# Designing a nanobody against a Bacteroides DUF4377 protein

The target is a DUF4377 domain-containing protein from Bacteroides, and the binder is a 122-residue nanobody. All structures and outcomes here are computed predictions, untested by experiment.

Target sequence: MFFLVVAMLLCRGVAYAYSPSANDPISKSGGIEQDIPPPHIPPPPLPSQIFLHVGEISETPYPMIGAMVWECDNPPVGIEQEESYIFGTMIILRIKGVAAGRYQVDMKWYNPLNPGQPPLGRQTIEVIVQPWP

Starting design: QVQLQESGGGSVQAGGSLKLSCAASGRIDNIYEFGWFRQAPGQDREFVATINWYGSIDYADSVKGRFTISRDNAKNTGYLQMNSLKPEDTAVYYCAAVIIDIDEGSYFSIYWGQGTQVTVSS

Predicted complex (target, then binder):
């Protein structure tokens, strides 16, 4: 519950310290401006596969880069995204497996403060949701 | 597989001190960030403190100046020194660790401990 409130505050442009990777030429992403970070900064990678049992929530940290977030893009029935939360310099992506199955989940990397612009990156992840034994 | 074990919880009088430890074990390449969270009965889990590999530290306002987070990278262990304890600090304290897996595309995983009880009496 506490983490759901923090995730909502993050989506409203709360500024946190960001440590760029060695591959990112930009050490500072703009503050409150609607500018999107340059397209040269790759999205932080997610695991290619996530394994869950029905009802479980996967938690995947990724580095905080400005206001950018990973979000499920039209997830399939059987997959739900739970509200993310902040852990230090990381955002925790939370994905719940609602029904048993094997799903291809399209993830979009975008600025929720400027939703009219297209996502700056995408990754498809495979989510495998198993029934309990 | 990674497991976190908290220790150092217990009961103290208001104004007292406790030091919590969080020992990480299993297959660990690098612990990028340690964190402490707490949950009192009937309340949501609350952020307390984080420390990353480079020594960057963040505290909740409610504990600033009273709590000190630290880590020993050689032992894969995080610590929380809690001074000037108040009854409102009573909670189950959970540690968490964010671990980077450089060999698999440099993505991150998070692990949680089972929690340790801290009780502060008036």
């Amino acid at each position: 519950m506490f983490f759901l409130v923090v995730a909502m505050l993050l989506c409203r442009g709360v500024a946190y310290a960001y440590s760029p990777s060695a591959n990112d030429p930009i050490s500072k992403s703009g503050g409150i401006e609607q500018d999107i970070p340059p397209p040269h900064i790759p999205p932080p990678p997610l695991p290619s596969q996530i394994f869950l049992h029905v009802g479980e929530i996967s938690e995947t940290p990724y580095p905080m880069i400005g206001a950018m977030v990973w979000e499920c893009d039209n997830p399939p029935v059987g997959i739900e995204q739970e509200e993310s939360y902040i852990f230090g310099t990381m955002i925790i992506l939370r994905i719940k497996g609602v029904a048993a199955g094997r799903y291809q989940v399209d993830m979009k990397w975008y600025n929720p403060l400027n939703p009219g612009q297209p996502p700056l990156g995408r990754q498809t992840i495979e989510v495998i949701v198993q029934p309990w034994p | 597989q990674v497991q976190l074990q908290e220790s150092g919880g217990g009961s103290v009088q208001a104004g007292g001190s406790l030091k919590l430890s969080c020992a990480a074990s299993g297959r660990i390449d690098n612990i990028y960030e340690f964190g402490w969270f707490r949950q009192a009965p009937g309340q949501d889990r609350e952020f307390v403190a984080t420390i990353n590999w480079y020594g960057s530290i963040d505290y909740a306002d409610s504990v600033k100046g009273r709590f000190t987070i630290s880590r020993d990278n050689a032992k894969n262990t995080g610590y929380l020194q809690m001074n000037s304890l108040k009854p409102e600090d009573t909670a189950v304290y959970y540690c968490a660790a964010v671990i980077i897996d450089i060999d698999e595309g440099s993505y991150f995983s998070i692990y949680w401990g089972q929690g340790t009880q801290v009780t502060v009496s008036s």

Numbering runs sequentially along each chain, rather than following an antibody scheme.

The starting design sits on a largely nonpolar patch of target strands and loops. Binder residues E33, F37, T50, A96, V98 and I110 surround target F87, and E33 also hydrogen-bonds to target T89. In CDR3, F108 lies against target P61, P63 and M90, while Y107 reaches target L46 and P47. Each candidate makes one swap in the working design, the best one up to that point.

## 1. T to A at position 50

Binder T50, in CDR2, rests against target F87 and G88. With alanine installed, the nanobody is predicted to be a better binder, and the swap is carried forward.

A50 touches only F87, while binder F37 gains contact with target Y85. A smaller side chain without a hydroxyl may let the aromatic rings settle together more closely.

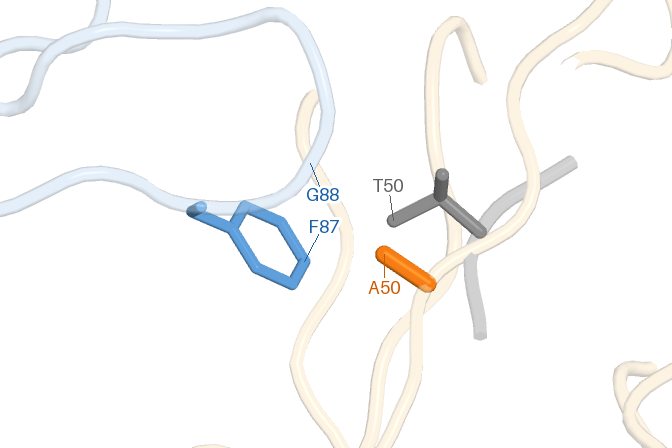
T to A at position 50 beside target F87 and G88, with the old side chain gray, the new one orange and target residues blue. In every panel, a dashed line is a polar contact in that particular model; the description keeps to bonds found in a majority of the models.

## 2. F to V at position 108

Binder F108, in CDR3, spans target P61, P63 and M90. Valine makes the binder much less sticky in the prediction, so phenylalanine stays.

No reliable binding arrangement emerges. Prolines and methionine are good partners for an aromatic face, and valine is probably too short to cover them.

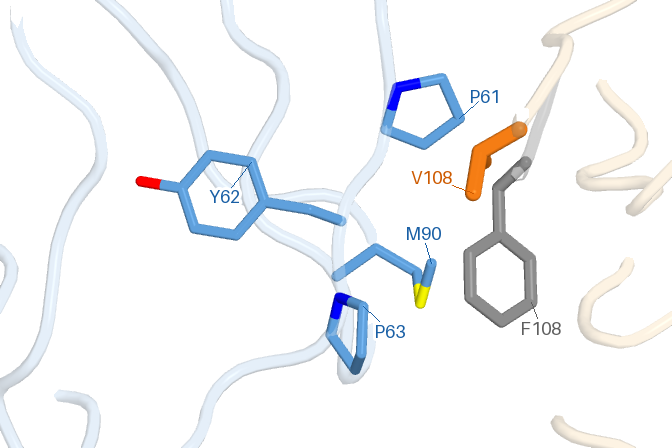
F to V at position 108, laid onto the earlier pose, near target P61, P63 and M90.

## 3. F to N at position 108

Asparagine now replaces the same ring over target P61, P63 and M90. This swap appears to disfavor modelled binding strongly and is dropped.

The binder repositions, and N108 retains only P61. A short polar amide seems ill suited to this broad nonpolar surface.

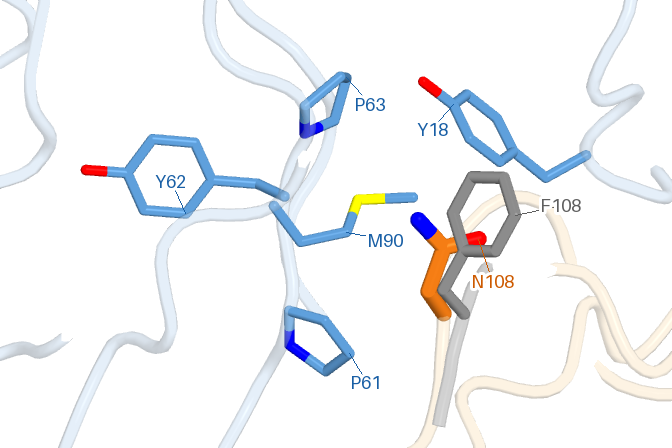
F to N at position 108, with the old binder laid onto the new pose, near target P61, P63 and M90.

## 4. Y to D at position 32

Binder Y32, in CDR1, contacts target M90. Aspartate brings a large loss of predicted affinity, and tyrosine is retained.

The model cannot place this candidate with confidence. Trading a ring for a charge beside methionine may be costly, or the swap may disturb CDR1.

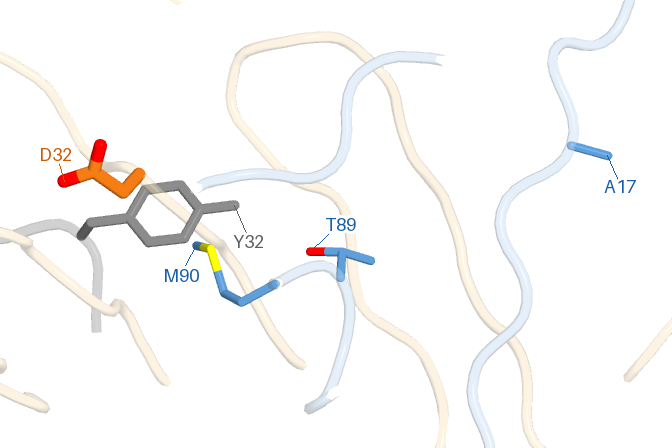
Y to D at position 32, near target T89 and M90.

## 5. S to Q at position 109

Binder S109, in CDR3, only grazes target P61. With glutamine, predicted recognition of the target improves, and this candidate becomes the working design.

Q109 likewise just brushes P61. Elsewhere, binder E33 gains contact with target M90 as binder Y32 largely loses it. The benefit may be indirect, since the local contacts do not explain it.

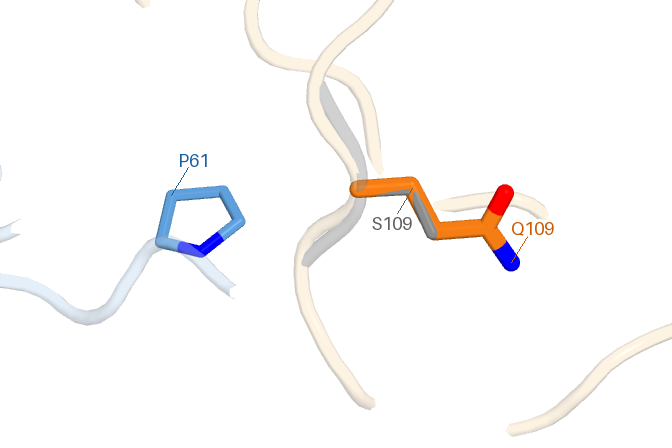
S to Q at position 109, near target P61.

## 6. E to I at position 33

Binder E33, in CDR1, touches target F87, G88 and M90 and hydrogen-bonds to T89, including its backbone. With isoleucine, the nanobody is expected to be a poorer binder, so the swap is set aside.

I33 keeps F87 and M90 but loses G88 and the hydrogen bonds. The binder moves, bringing its Y32 against M90 and its F47 against F87. These nonpolar gains apparently cannot replace the polar attachment.

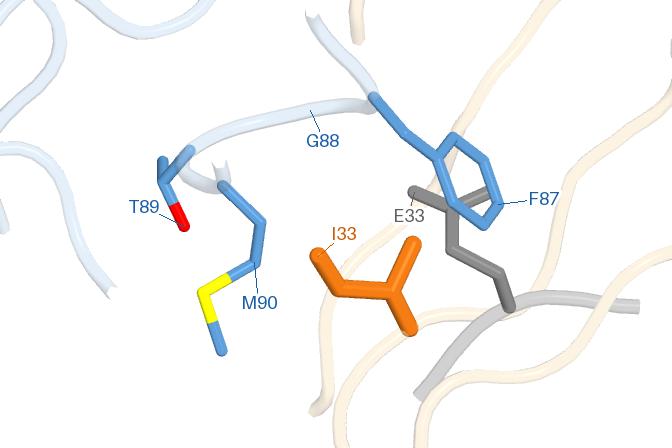
E to I at position 33, among target F87, G88, T89 and M90.

## 7. E to L at position 33

Leucine is next to replace the glutamate bonded to target T89. It leaves the binder far less sticky in the model and is not kept.

Again the binder moves, position 33 contacts only F87 and M90, and binder F47 gains F87. This time binder V98 also loses target M90, which may help explain the larger penalty.

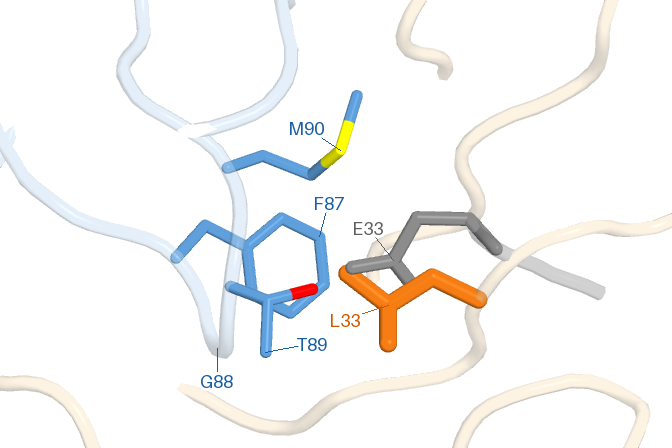
E to L at position 33, among target F87, G88, T89 and M90.

## 8. Q to N at position 109

Binder Q109 lies at the edge of target P61. Shortening it to asparagine appears to disfavor computed binding, so glutamine remains.

N109 still skims P61, but binder E33 loses target M90. An amide alone is evidently not enough, and length may matter indirectly.

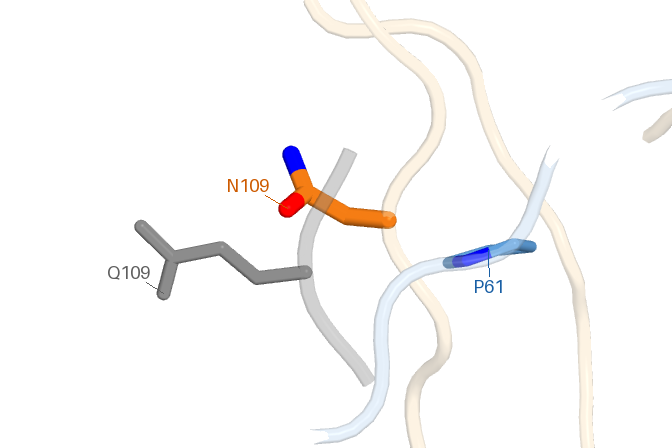
Q to N at position 109, near target P61.

## 9. Y to W at position 32

Binder Y32 now makes only marginal contact with target M90. Tryptophan lowers predicted affinity, and the working design is unchanged.

W32 brushes T89 and M90 without settling against either. The larger ring seems to add little, though these faint contacts do not explain the loss.

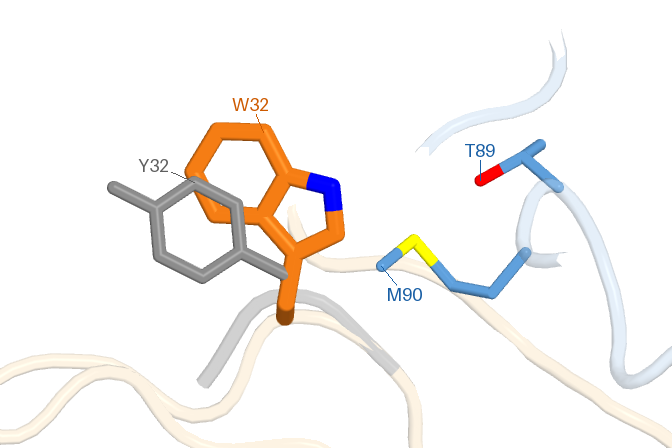
Y to W at position 32, near target T89 and M90.

## 10. E to Y at position 33

Tyrosine replaces binder E33, which lies along target F87, G88, T89 and M90. Predicted recognition is far poorer than in the working design, which keeps glutamate.

No dependable pose is found. Tyrosine can form hydrogen bonds, but its bulky ring probably cannot put the hydroxyl where the carboxylate sat.

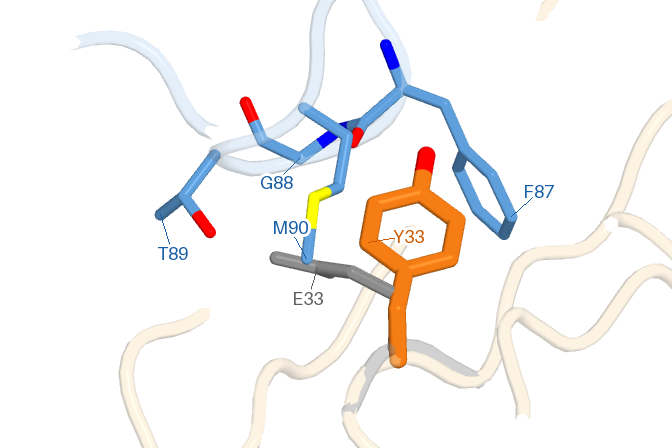
E to Y at position 33, laid onto the earlier pose, among target F87, G88, T89 and M90.

## 11. F to I at position 34

Binder F34, in CDR1, has only a glancing contact with target F87. With isoleucine installed, the model predicts a superior binder, which becomes the working design.

I34 remains peripheral, but the binder reseats and its framework F47 now meets F87. Position 34 commonly faces the nanobody core, so the swap may work by adjusting the binding surface from beneath.

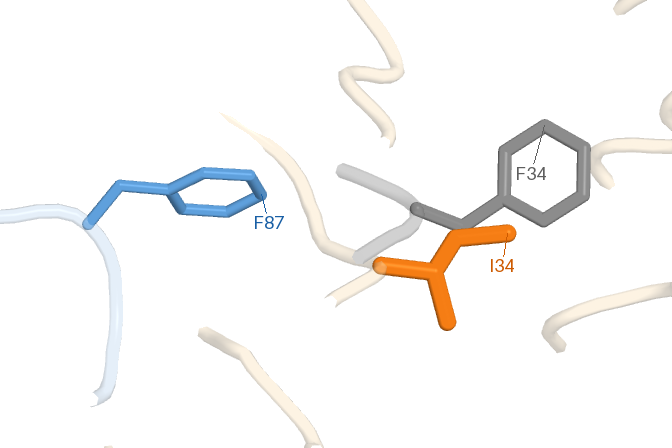
F to I at position 34, near target F87.

## 12. V to M at position 98

Binder V98, in CDR3, nestles among target P61, F87 and M90. Methionine is predicted to make the binder much less sticky, so valine stays.

The docking becomes uncertain. Both residues are hydrophobic, which suggests a problem of shape in a space that suits a compact side chain.

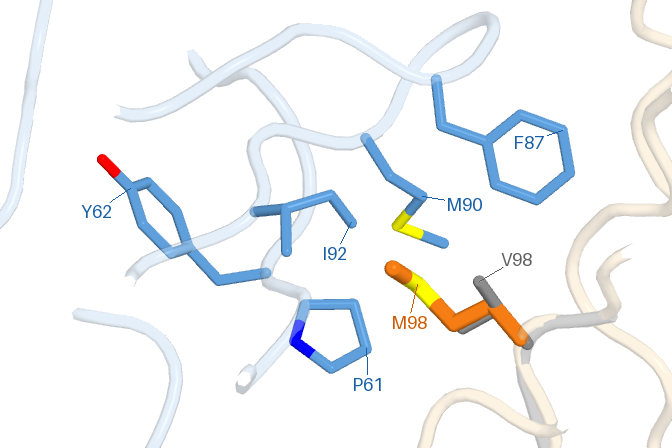
V to M at position 98, laid onto the earlier pose, near target P61, F87 and M90.

## 13. E to D at position 33

In the current working design, binder E33 touches target F87 and G88 and hydrogen-bonds to T89. Aspartate appears to weaken predicted binding and is not adopted.

D33 preserves all these interactions, and binder N52 gains a packing contact with T89. The contacts therefore do not explain the decline, although a shorter side chain may make the same bonds with poorer geometry.

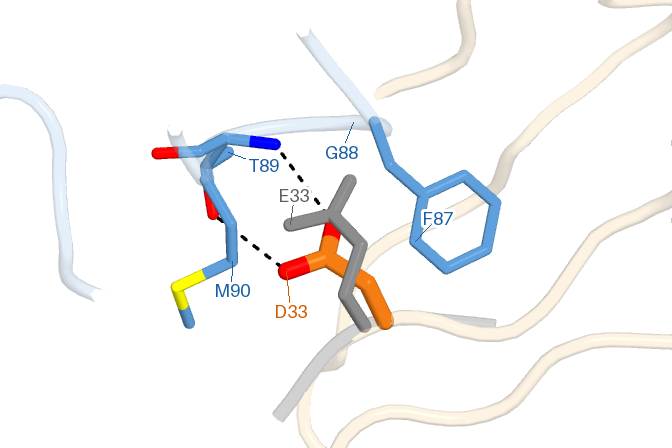
E to D at position 33, among target F87, G88, T89 and M90.

## 14. V to W at position 98

Tryptophan replaces the valine between target P61, F87 and M90. Predicted affinity falls sharply, and the candidate is discarded.

As with methionine, the model finds no convincing placement. Both results suggest little spare room here.

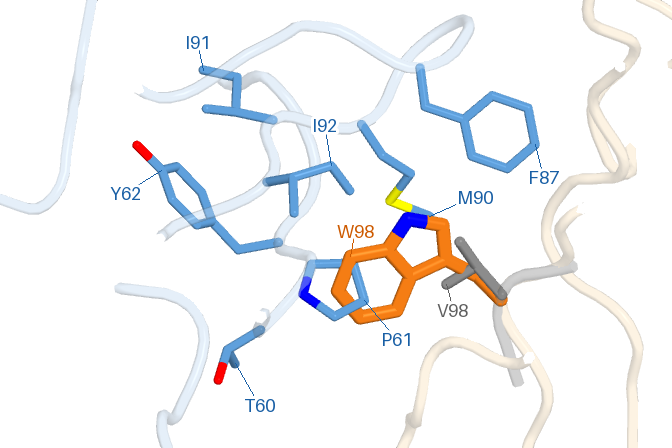
V to W at position 98, laid onto the earlier pose, near target P61, F87, M90 and I92.

## 15. Y to T at position 107

Binder Y107, in CDR3, leans on target loop residues L46 and P47. With threonine, modelled recognition is much poorer, so tyrosine is kept.

The binder changes position, and T107 makes no lasting contact with the target. The ring probably supplies the reach and surface needed to engage this loop.

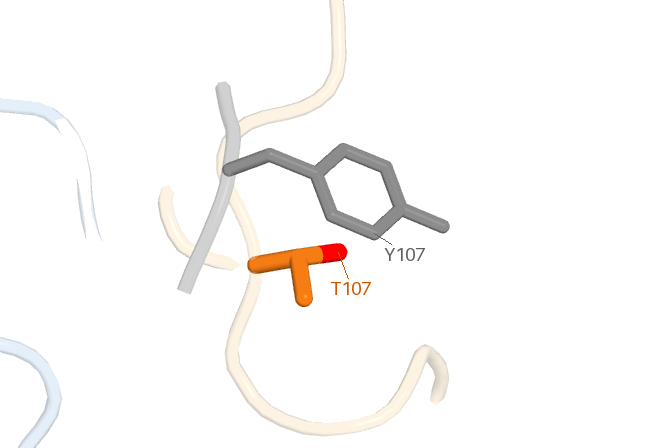
Y to T at position 107, with the old binder laid onto the new pose and no target residue close enough to be drawn.

## 16. F to R at position 108

Binder F108 still covers target P61, P63 and M90. With arginine, the nanobody is predicted to be an inferior binder, and phenylalanine remains.

R108 holds P63 and M90 but loses P61. Its long side chain may partly mimic the ring's coverage, consistent with a milder penalty than valine or asparagine incurred in an earlier working design.

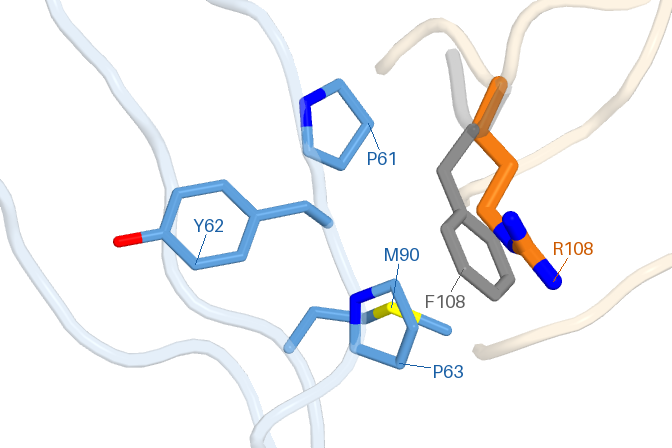
F to R at position 108, near target P61, P63 and M90.

## 17. A to S at position 96

Binder A96, at the base of CDR3, sits against target F87. Serine makes the binder far less sticky in the prediction and is rejected.

No trustworthy pose results. The added hydroxyl may be buried beside the ring without a hydrogen-bond partner.

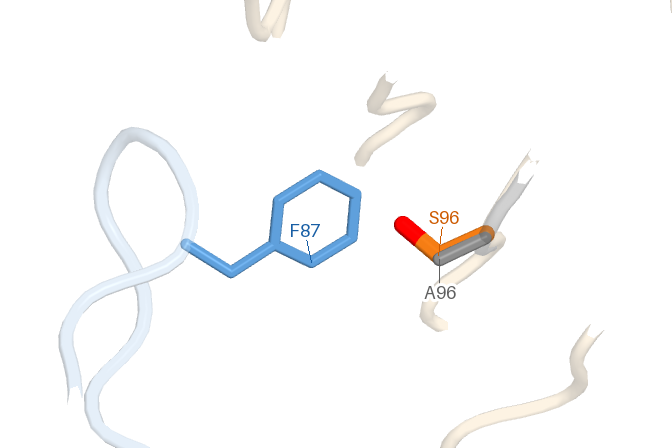
A to S at position 96, laid onto the earlier pose, beside target F87.

## What this target wants from a binder

The best design is candidate 11, combining T to A at position 50, S to Q at position 109 and F to I at position 34. Its predicted binding is far better than the starting design's, and its interface is modelled with confidence.

Final design: QVQLQESGGGSVQAGGSLKLSCAASGRIDNIYEIGWFRQAPGQDREFVAAINWYGSIDYADSVKGRFTISRDNAKNTGYLQMNSLKPEDTAVYYCAAVIIDIDEGSYFQIYWGQGTQVTVSS

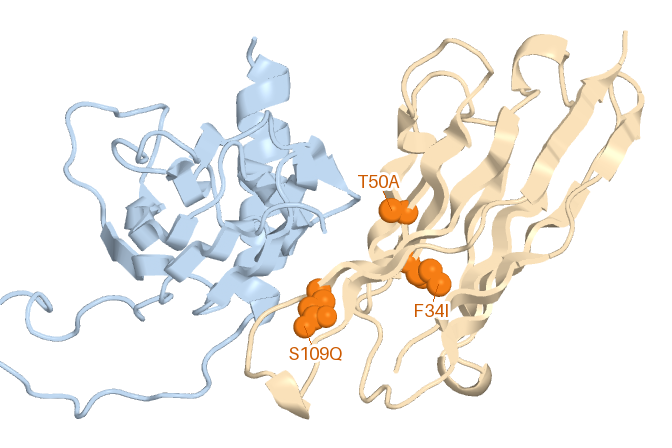
The whole final complex, with the target pale blue, the binder pale orange and the side chains that differ from the start as orange spheres.

The predictions favor a snug nonpolar enclosure for target F87. Binder A50, A96 and V98 supply small side chains, and F37, F47 and I110, which were never varied, complete it. They also favor aromatic rings in CDR3, with binder F108 over target P61, P63 and M90, and binder Y107 against target L46 and P47.

Target T89 is the polar attachment point, hydrogen-bonded by binder E33 and, in the final model, N52. Glutamate fares better at position 33 than every alternative tried. At the margins of the interface, the predictions prefer binder Y32, I34 and Q109, probably for indirect reasons.

They disfavor extra bulk at binder position 98, a hydroxyl at 50 or 96, loss of the rings at 107 and 108, and trading the hydrogen bonds at 33 for hydrophobic contact.